Side-chain replacements in a minibinder against an ArsR family regulator

The target is an ArsR family transcriptional regulator from Methylobacteriaceae, or possibly one domain of it: MRLTLDQFGDWIVDPIEIAIRLNMTELHLRFLMKLGLVTSRIEAGSGDDEGRSRVTIRTHQIAWQGVFDEAGDLLSERQL

The starting binder has 79 residues: SWVVIDAKPARRLSPEQEATFAKLEAVFQRYREQLKAGDPGDAARLEADAEAELEAIIEENKWETVDQNLRHKRKPRNQ

The predicted pose of the binder on its target:
Amino acid sequence: MRLTLDQFGDWIVDPIEIAIRLNMTELHLRFLMKLGLVTSRIEAGSGDDEGRSRVTIRTHQIAWQGVFDEAGDLLSERQL
Amino acid sequence: SWVVIDAKPARRLSPEQEATFAKLEAVFQRYREQLKAGDPGDAARLEADAEAELEAIIEENKWETVDQNLRHKRKPRNQ
Repeated sequence: MRLTLDQFGDWIVDPIEIAIRLNMTELHLRFLMKLGLVTSRIEAGSGDDEGRSRVTIRTHQIAWQGVFDEAGDLLSERQL
Repeated sequence: SWVVIDAKPARRLSPEQEATFAKLEAVFQRYREQLKAGDPGDAARLEADAEAELEAIIEENKWETVDQNLRHKRKPRNQ
């Protein structure tokens, strides 16, 4: 999984990859997002984590968290 | 250490919306089981059928949708 940039320089998280990690179909995730039922958060790293980003995505059943380097490549991940 | 720079919270559901959500979850569960059991060639039809059913439930219950996405600000630009 890799984060990409949109036209405004924001990170794009691939919903197909996220659906796999949340153990649901892409259709399921798409509708949860359409209904406003997904929590998502991004954090910037500092100190030993400088240059990294951490993304946390939660649904009613499961959550996932990934740490990415400055280029957007996934360094580590876990289900919560 | 980590500093939050962008967050998108989930909405809270009313009891009526919780009942509607249970109907939607039943459709998602059936769709998932159908994909496991079906031929790969049926996937597009199964998705279209599930999507039509989900949209009907949302419209029948007048559930307002949002344009939520998985885009996030990264660190302050520029530097």

The binder's strand pairs with the target strand running from Ser40 to Ser46. Its two helices cover a helical patch around target Leu27, His28, Phe31 and Leu35, and its C-terminal loop follows target Trp11 to Val13. All structures and changes in binding here are computed, not measured. Each design is made from the best one so far, called the template, and compared with it.

1. Binder Lys8 goes to Ser and Glu47 to Tyr. Lys8 pairs backbones with target Ser40, while Glu47, in the second helix, forms a salt bridge with target Arg30 near the like-charged Glu26. Predicted affinity is similar to the template's, so the template stays. Tyr47 hydrogen-bonds to target Glu26 and Arg30 and meets Leu27, but binder Ala10 and Arg11 lose contacts. Gains and losses may cancel.

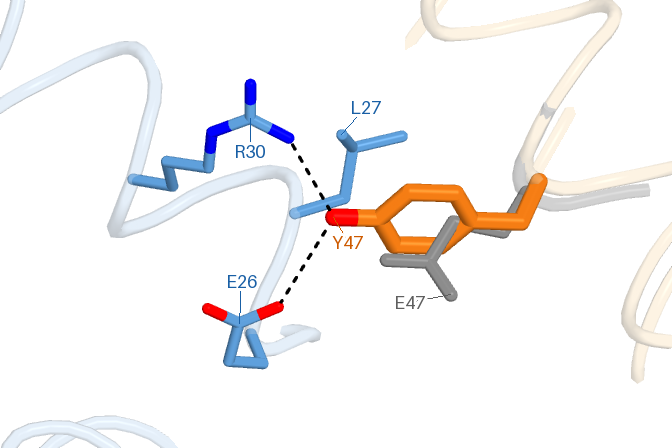
Binder Glu47 (gray) to Tyr (orange), with target Glu26, Leu27 and Arg30 in blue. Each close-up shows one of several predicted models, with close polar atoms joined by dashes; only those that persist from model to model count as bonds in the text.

2. Binder Glu51 goes to Ile and Leu70 to Val. Helical Glu51 touches target Leu27, Phe31 and Arg30; Leu70, in the loop, sits among target Val13, Pro15, Ile18 and Met33. The computed outcome is no real change in engagement. Ile51 keeps its packing without the Arg30 salt bridge, and Val70 trades its neighbors for target Ile57. The contacts do not explain why this costs so little.

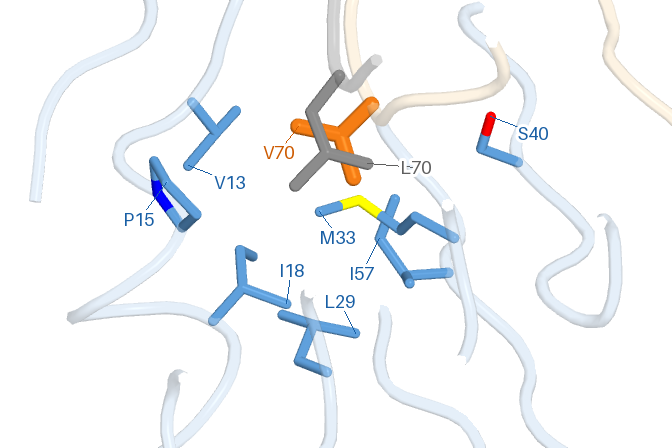
Binder Leu70 to Val, among target Val13, Pro15, Ile18, Met33 and Ile57.

3. Binder Phe21 goes to Val and Leu70 to Phe. Phe21, in the first helix, rests against target Leu32, Leu37 and His60, and Leu70 occupies the pocket just described. Judged against the template, the modelled hold is looser. Phe70 reaches further, to target Leu29, Val38 and Ile57, whereas Val21 only grazes target Leu37. Losing the ring at position 21 is the likelier cause.

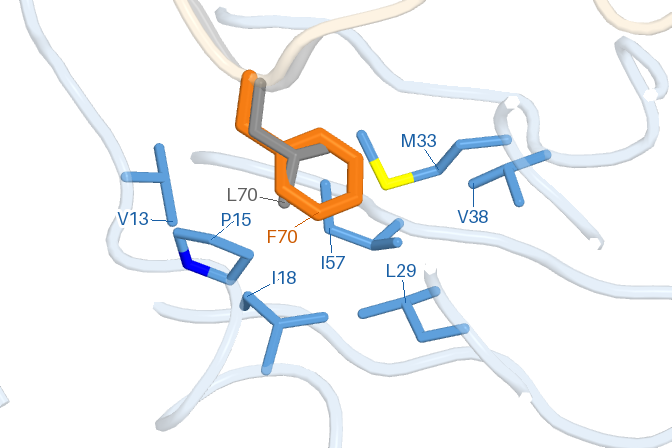
Binder Leu70 to Phe, among target Val13, Ile18, Leu29, Met33, Val38 and Ile57.

4. Binder Ile5 goes to Thr and Thr65 to Lys. Ile5 lies on target Ile42 and Ala44, and loop residue Thr65 on target Lys34. With these replacements, predicted affinity is preserved. Thr5 keeps the strand pairing and swaps packing against Ile42 for a hydrogen bond, which may compensate. Lys65 still touches Lys34 despite their like charges.

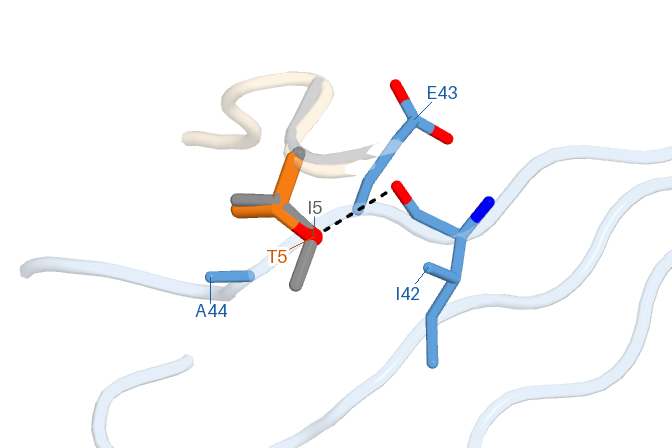
Binder Ile5 to Thr, beside target Ile42, Glu43 and Ala44.

5. Binder Val3 goes to Thr and Ile5 to Val. These strand residues pair with target Ala44 and Ile42, respectively. Expected affinity is similar, and the starting binder remains the template. Both backbone pairings survive, and Val5 also touches target Glu43. The new residues are beta-branched like the old, which probably keeps the strand in shape.

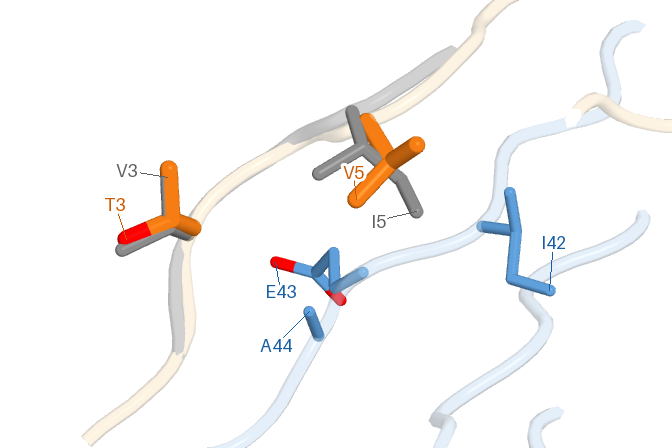
Binder Val3 to Thr and Ile5 to Val, along target Ile42, Glu43 and Ala44.

6. Binder Asp6 goes to Glu and Lys73 to Pro. Asp6 pairs backbones with target Ile42, and Lys73, in the loop, only brushes target Asp10 and Ile42. The predicted outcome is an improvement, and this design becomes the template. Neither position changes its contacts, though binder Arg32 now meets target Thr25. Proline may stiffen the loop, but the contacts offer little explanation.

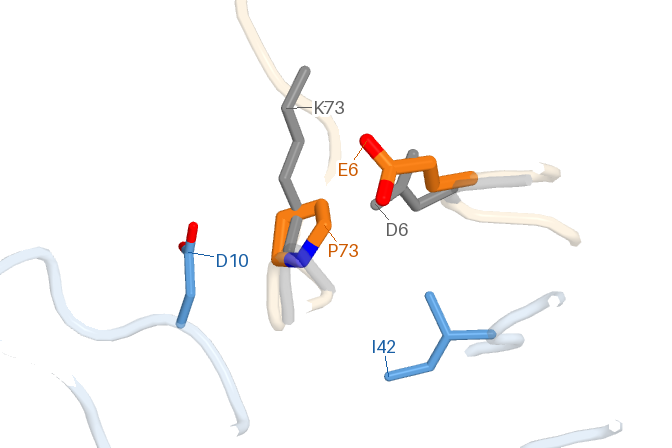
Binder Asp6 to Glu and Lys73 to Pro, near target Asp10 and Ile42.

7. Binder Tyr31 goes to Trp and Pro73 back to Lys. Tyr31, in the first helix, covers target Thr25 and Leu27, while Pro73 hardly reaches the target. The computed hold is looser than the template's. Trp31 keeps the same partners, but binder Arg32 loses target Thr25 and a hydrogen bond to target Asn23. Either the bulkier ring or a more flexible loop could be responsible.

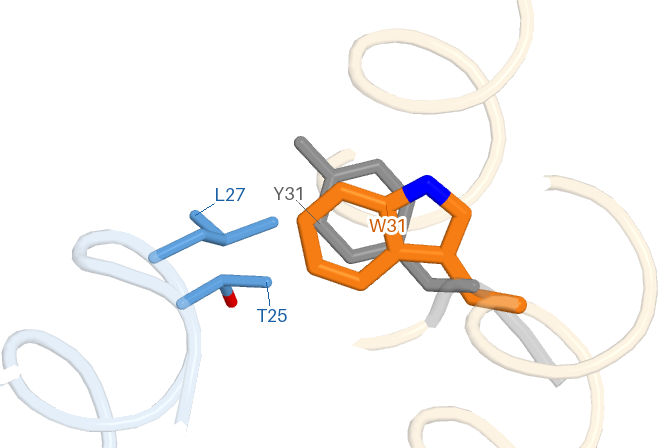
Binder Tyr31 to Trp, beside target Thr25 and Leu27.

8. Binder Glu6 goes to Asn and Leu24 to Val. Glu6 pairs with target Ile42, and Leu24, in the first helix, lightly contacts target Leu35. Here predicted affinity falls steeply. Asn6 keeps the pairing and Val24 settles against Leu35, yet binder Arg32 loses contacts and binder Glu47 loses its bridge to target Arg30. Valine suits helices poorly and may shift them, though the lost charge at position 6 could also matter.

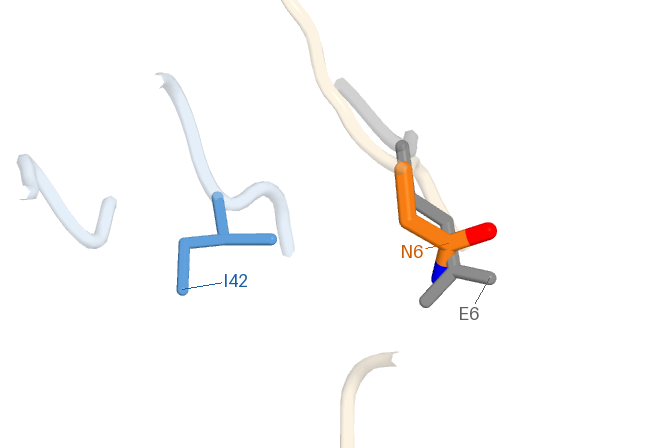
Binder Glu6 to Asn, opposite target Ile42.

9. Binder Val4 goes to Leu and Glu25 to Gln. In the template, Val4 lies against target Arg41 and Glu43, while helical Glu25 skims target His60 and Gln61. Predicted affinity is higher, and both replacements are carried forward. Leu4 rests on Arg41 alone, and Gln25 hydrogen-bonds to target His28 and His60. An amide, which both donates and accepts hydrogen bonds, may suit these histidines, but its effect cannot be separated from that of Leu4.

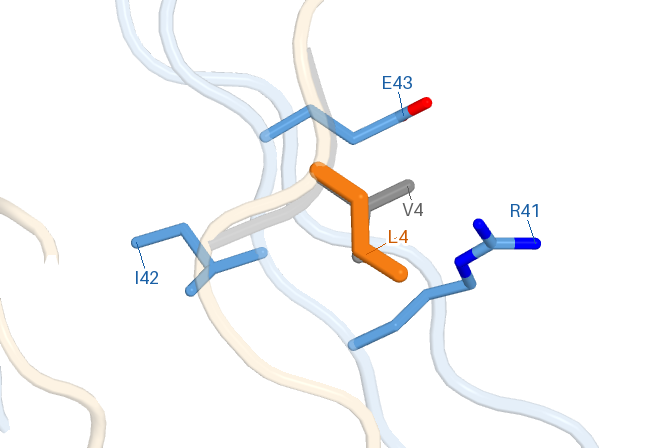
Binder Val4 to Leu, beside target Arg41, Ile42 and Glu43.

10. Binder Ala7 goes to Glu and Glu55 to Leu. Ala7, on the strand, scarcely meets target Ser40 and Arg41; helical Glu55 lies on target Phe31 and bridges to Lys34. The modelled outcome is improved engagement, making this the template. Glu7 contacts target Thr39 and forms a salt bridge with Arg41, while Leu55 keeps Phe31 and gives up Lys34. The new charge pair and a more hydrophobic neighbor for Phe31 may both help.

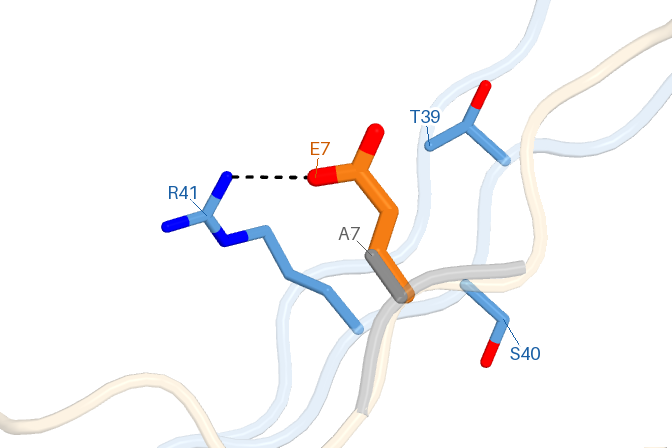
Binder Ala7 to Glu, beside target Thr39, Ser40 and Arg41.

11. Binder Phe28 goes to Ile and Ala50 to Pro. Phe28, in the first helix, presses against target His28 and Phe31, and Ala50, in the second, just reaches target Leu27. Against the template, the predicted hold is far looser. Ile28 misses Phe31, Pro50 makes no lasting contact, and binder Gln25, Tyr31 and Arg32 all lose interactions. Lost aromatic packing and a proline within a helix are both plausible causes.

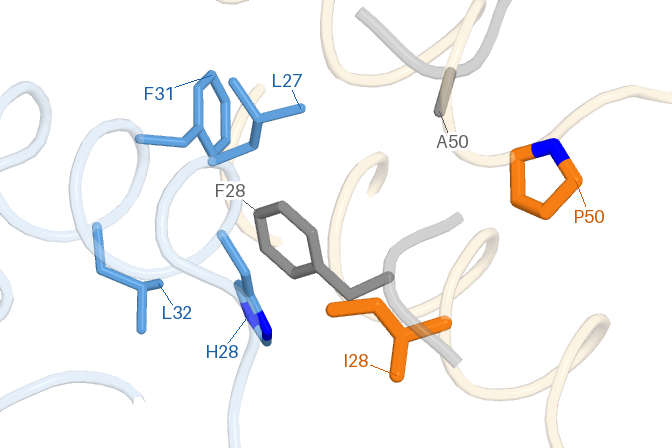
Binder Phe28 to Ile and Ala50 to Pro, near target Leu27, His28, Phe31 and Leu32.

12. Binder Arg32 goes to His and Leu54 to Ile. Arg32, in the first helix, hydrogen-bonds to target Asn23 and touches Thr25; Leu54, in the second, covers target Leu27 and Phe31. Computed affinity is preserved, and the template stays. His32 retains only Thr25, while Ile54 keeps both partners. The Asn23 bonds appear dispensable, and isoleucine seems to supply comparable nonpolar packing.

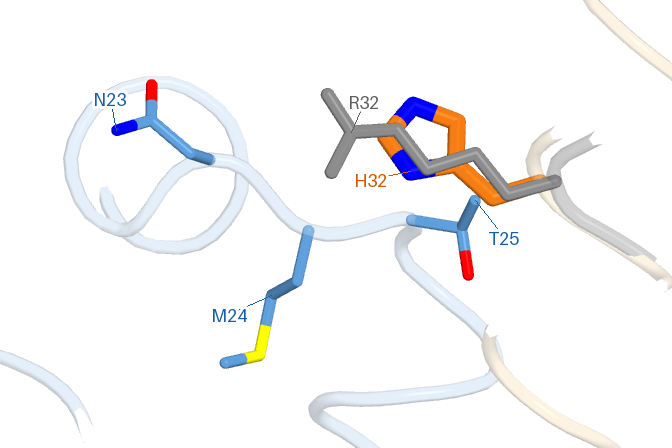
Binder Arg32 to His, beside target Asn23, Met24 and Thr25.

13. Binder Arg32 again goes to His, now with Asp67 to Glu. Arg32 contacts target Asn23 and Thr25, whereas loop residue Asp67 has no steady target partner. Predicted affinity is similar to the template's. His32 again keeps only Thr25, and Glu67 stays clear of the target, supporting the inference that the Asn23 bonds add little.

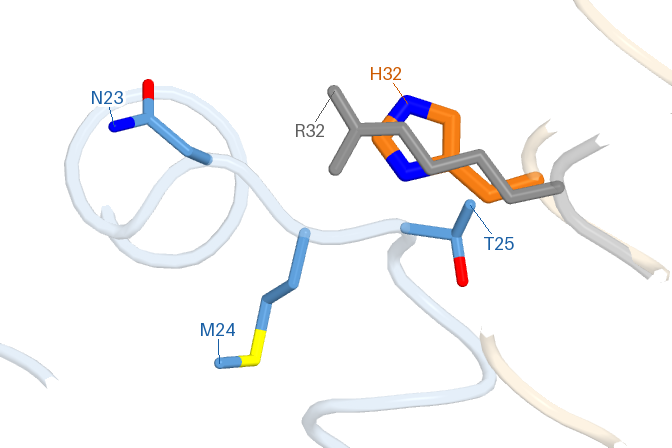
Binder Arg32 to His in this design, with target Asn23, Met24 and Thr25.

14. Binder Leu70 and His72 both go to Phe. Leu70 sits in the pocket by target Ile18 and Met33, while His72 pairs backbones with target Trp11 and hydrogen-bonds to Ser40. The expected outcome is essentially no change. Both rings add nonpolar contacts and the backbone pairing persists, but the Ser40 bond disappears. The extra packing may merely offset that loss.

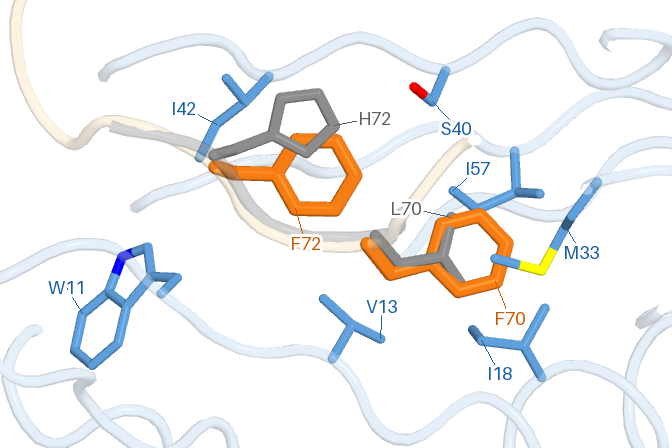
Binder Leu70 to Phe and His72 to Phe, among target Trp11, Val13, Ile18, Met33, Ser40 and Ile42.

15. Binder Gln25 goes back to Glu and Leu54 to Lys. Gln25 hydrogen-bonds to target His28, and Leu54 lies on target Leu27 and Phe31. The modelled hold is much looser than the template's. Both new residues bond to His28, but Lys54 leaves Leu27, binder Phe28 loses Phe31, and binder Tyr31 loses its packing. A charge in this hydrophobic cluster probably disrupts it, and Glu25 may add to the cost.

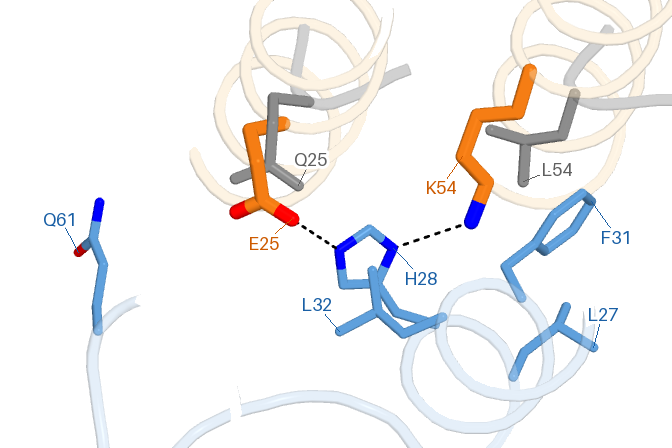
Binder Gln25 to Glu and Leu54 to Lys, near target Leu27, His28, Phe31 and Gln61.

16. Binder Trp2 goes to Phe and Glu7 back to Ala. Trp2 spreads over a target surface that includes Glu43, Arg52, Ser53, Arg54 and Val67, while Glu7 bridges to target Arg41. With these replacements, predicted affinity drops. Phe2 no longer reaches Ser53, and Ala7 cannot form the salt bridge. The smaller ring, the missing charge or both may account for the loss.

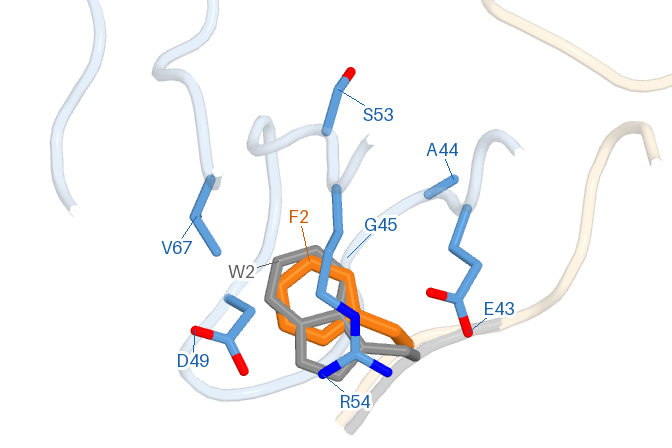
Binder Trp2 to Phe, against target Glu43, Gly45, Asp49, Ser53, Arg54 and Val67.

The best overall is design 10, which is predicted to bind far better than the starting binder. It carries Val4 to Leu, Asp6 to Glu, Ala7 to Glu, Glu25 to Gln, Glu55 to Leu and Lys73 to Pro.

Its sequence is: SWVLIEEKPARRLSPEQEATFAKLQAVFQRYREQLKAGDPGDAARLEADAEAELLAIIEENKWETVDQNLRHPRKPRNQ

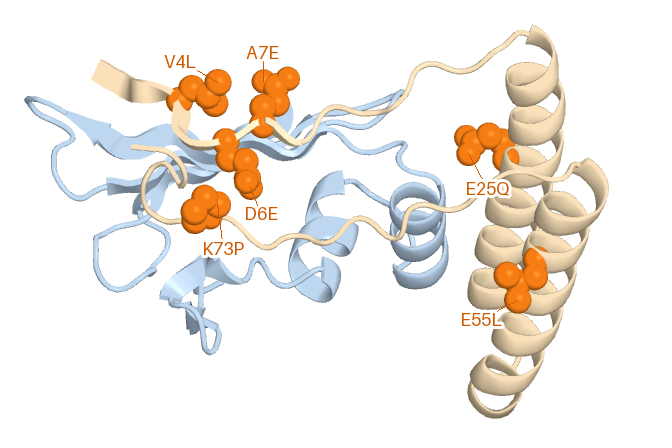
The final complex, with the target pale blue, the binder pale orange and the side chains that differ from the start as orange spheres.

What does this target want from a binder? Because replacements come in pairs, the preference at any single position is an inference. Along the binder's strand, the predictions favor intact backbone pairing, a large aromatic at position 2, Leu4, Glu6, and an acidic residue at 7 facing target Arg41. On the binder's helices, they favor aromatic rings at 21 and 28, an amide at 25 near target His28, and aliphatic side chains at 54 and 55 against target Phe31. In the binder's loop, they favor Pro73 and tolerate nonpolar residues of different sizes at 70.

Binder positions 3, 5, 8, 32, 47, 51, 65, 67 and 72 accept the replacements tried with little predicted effect. The predictions argue against shrinking the binder's interface aromatics, placing a charge at 54, or putting valine at 24 or proline at 50 within its helices.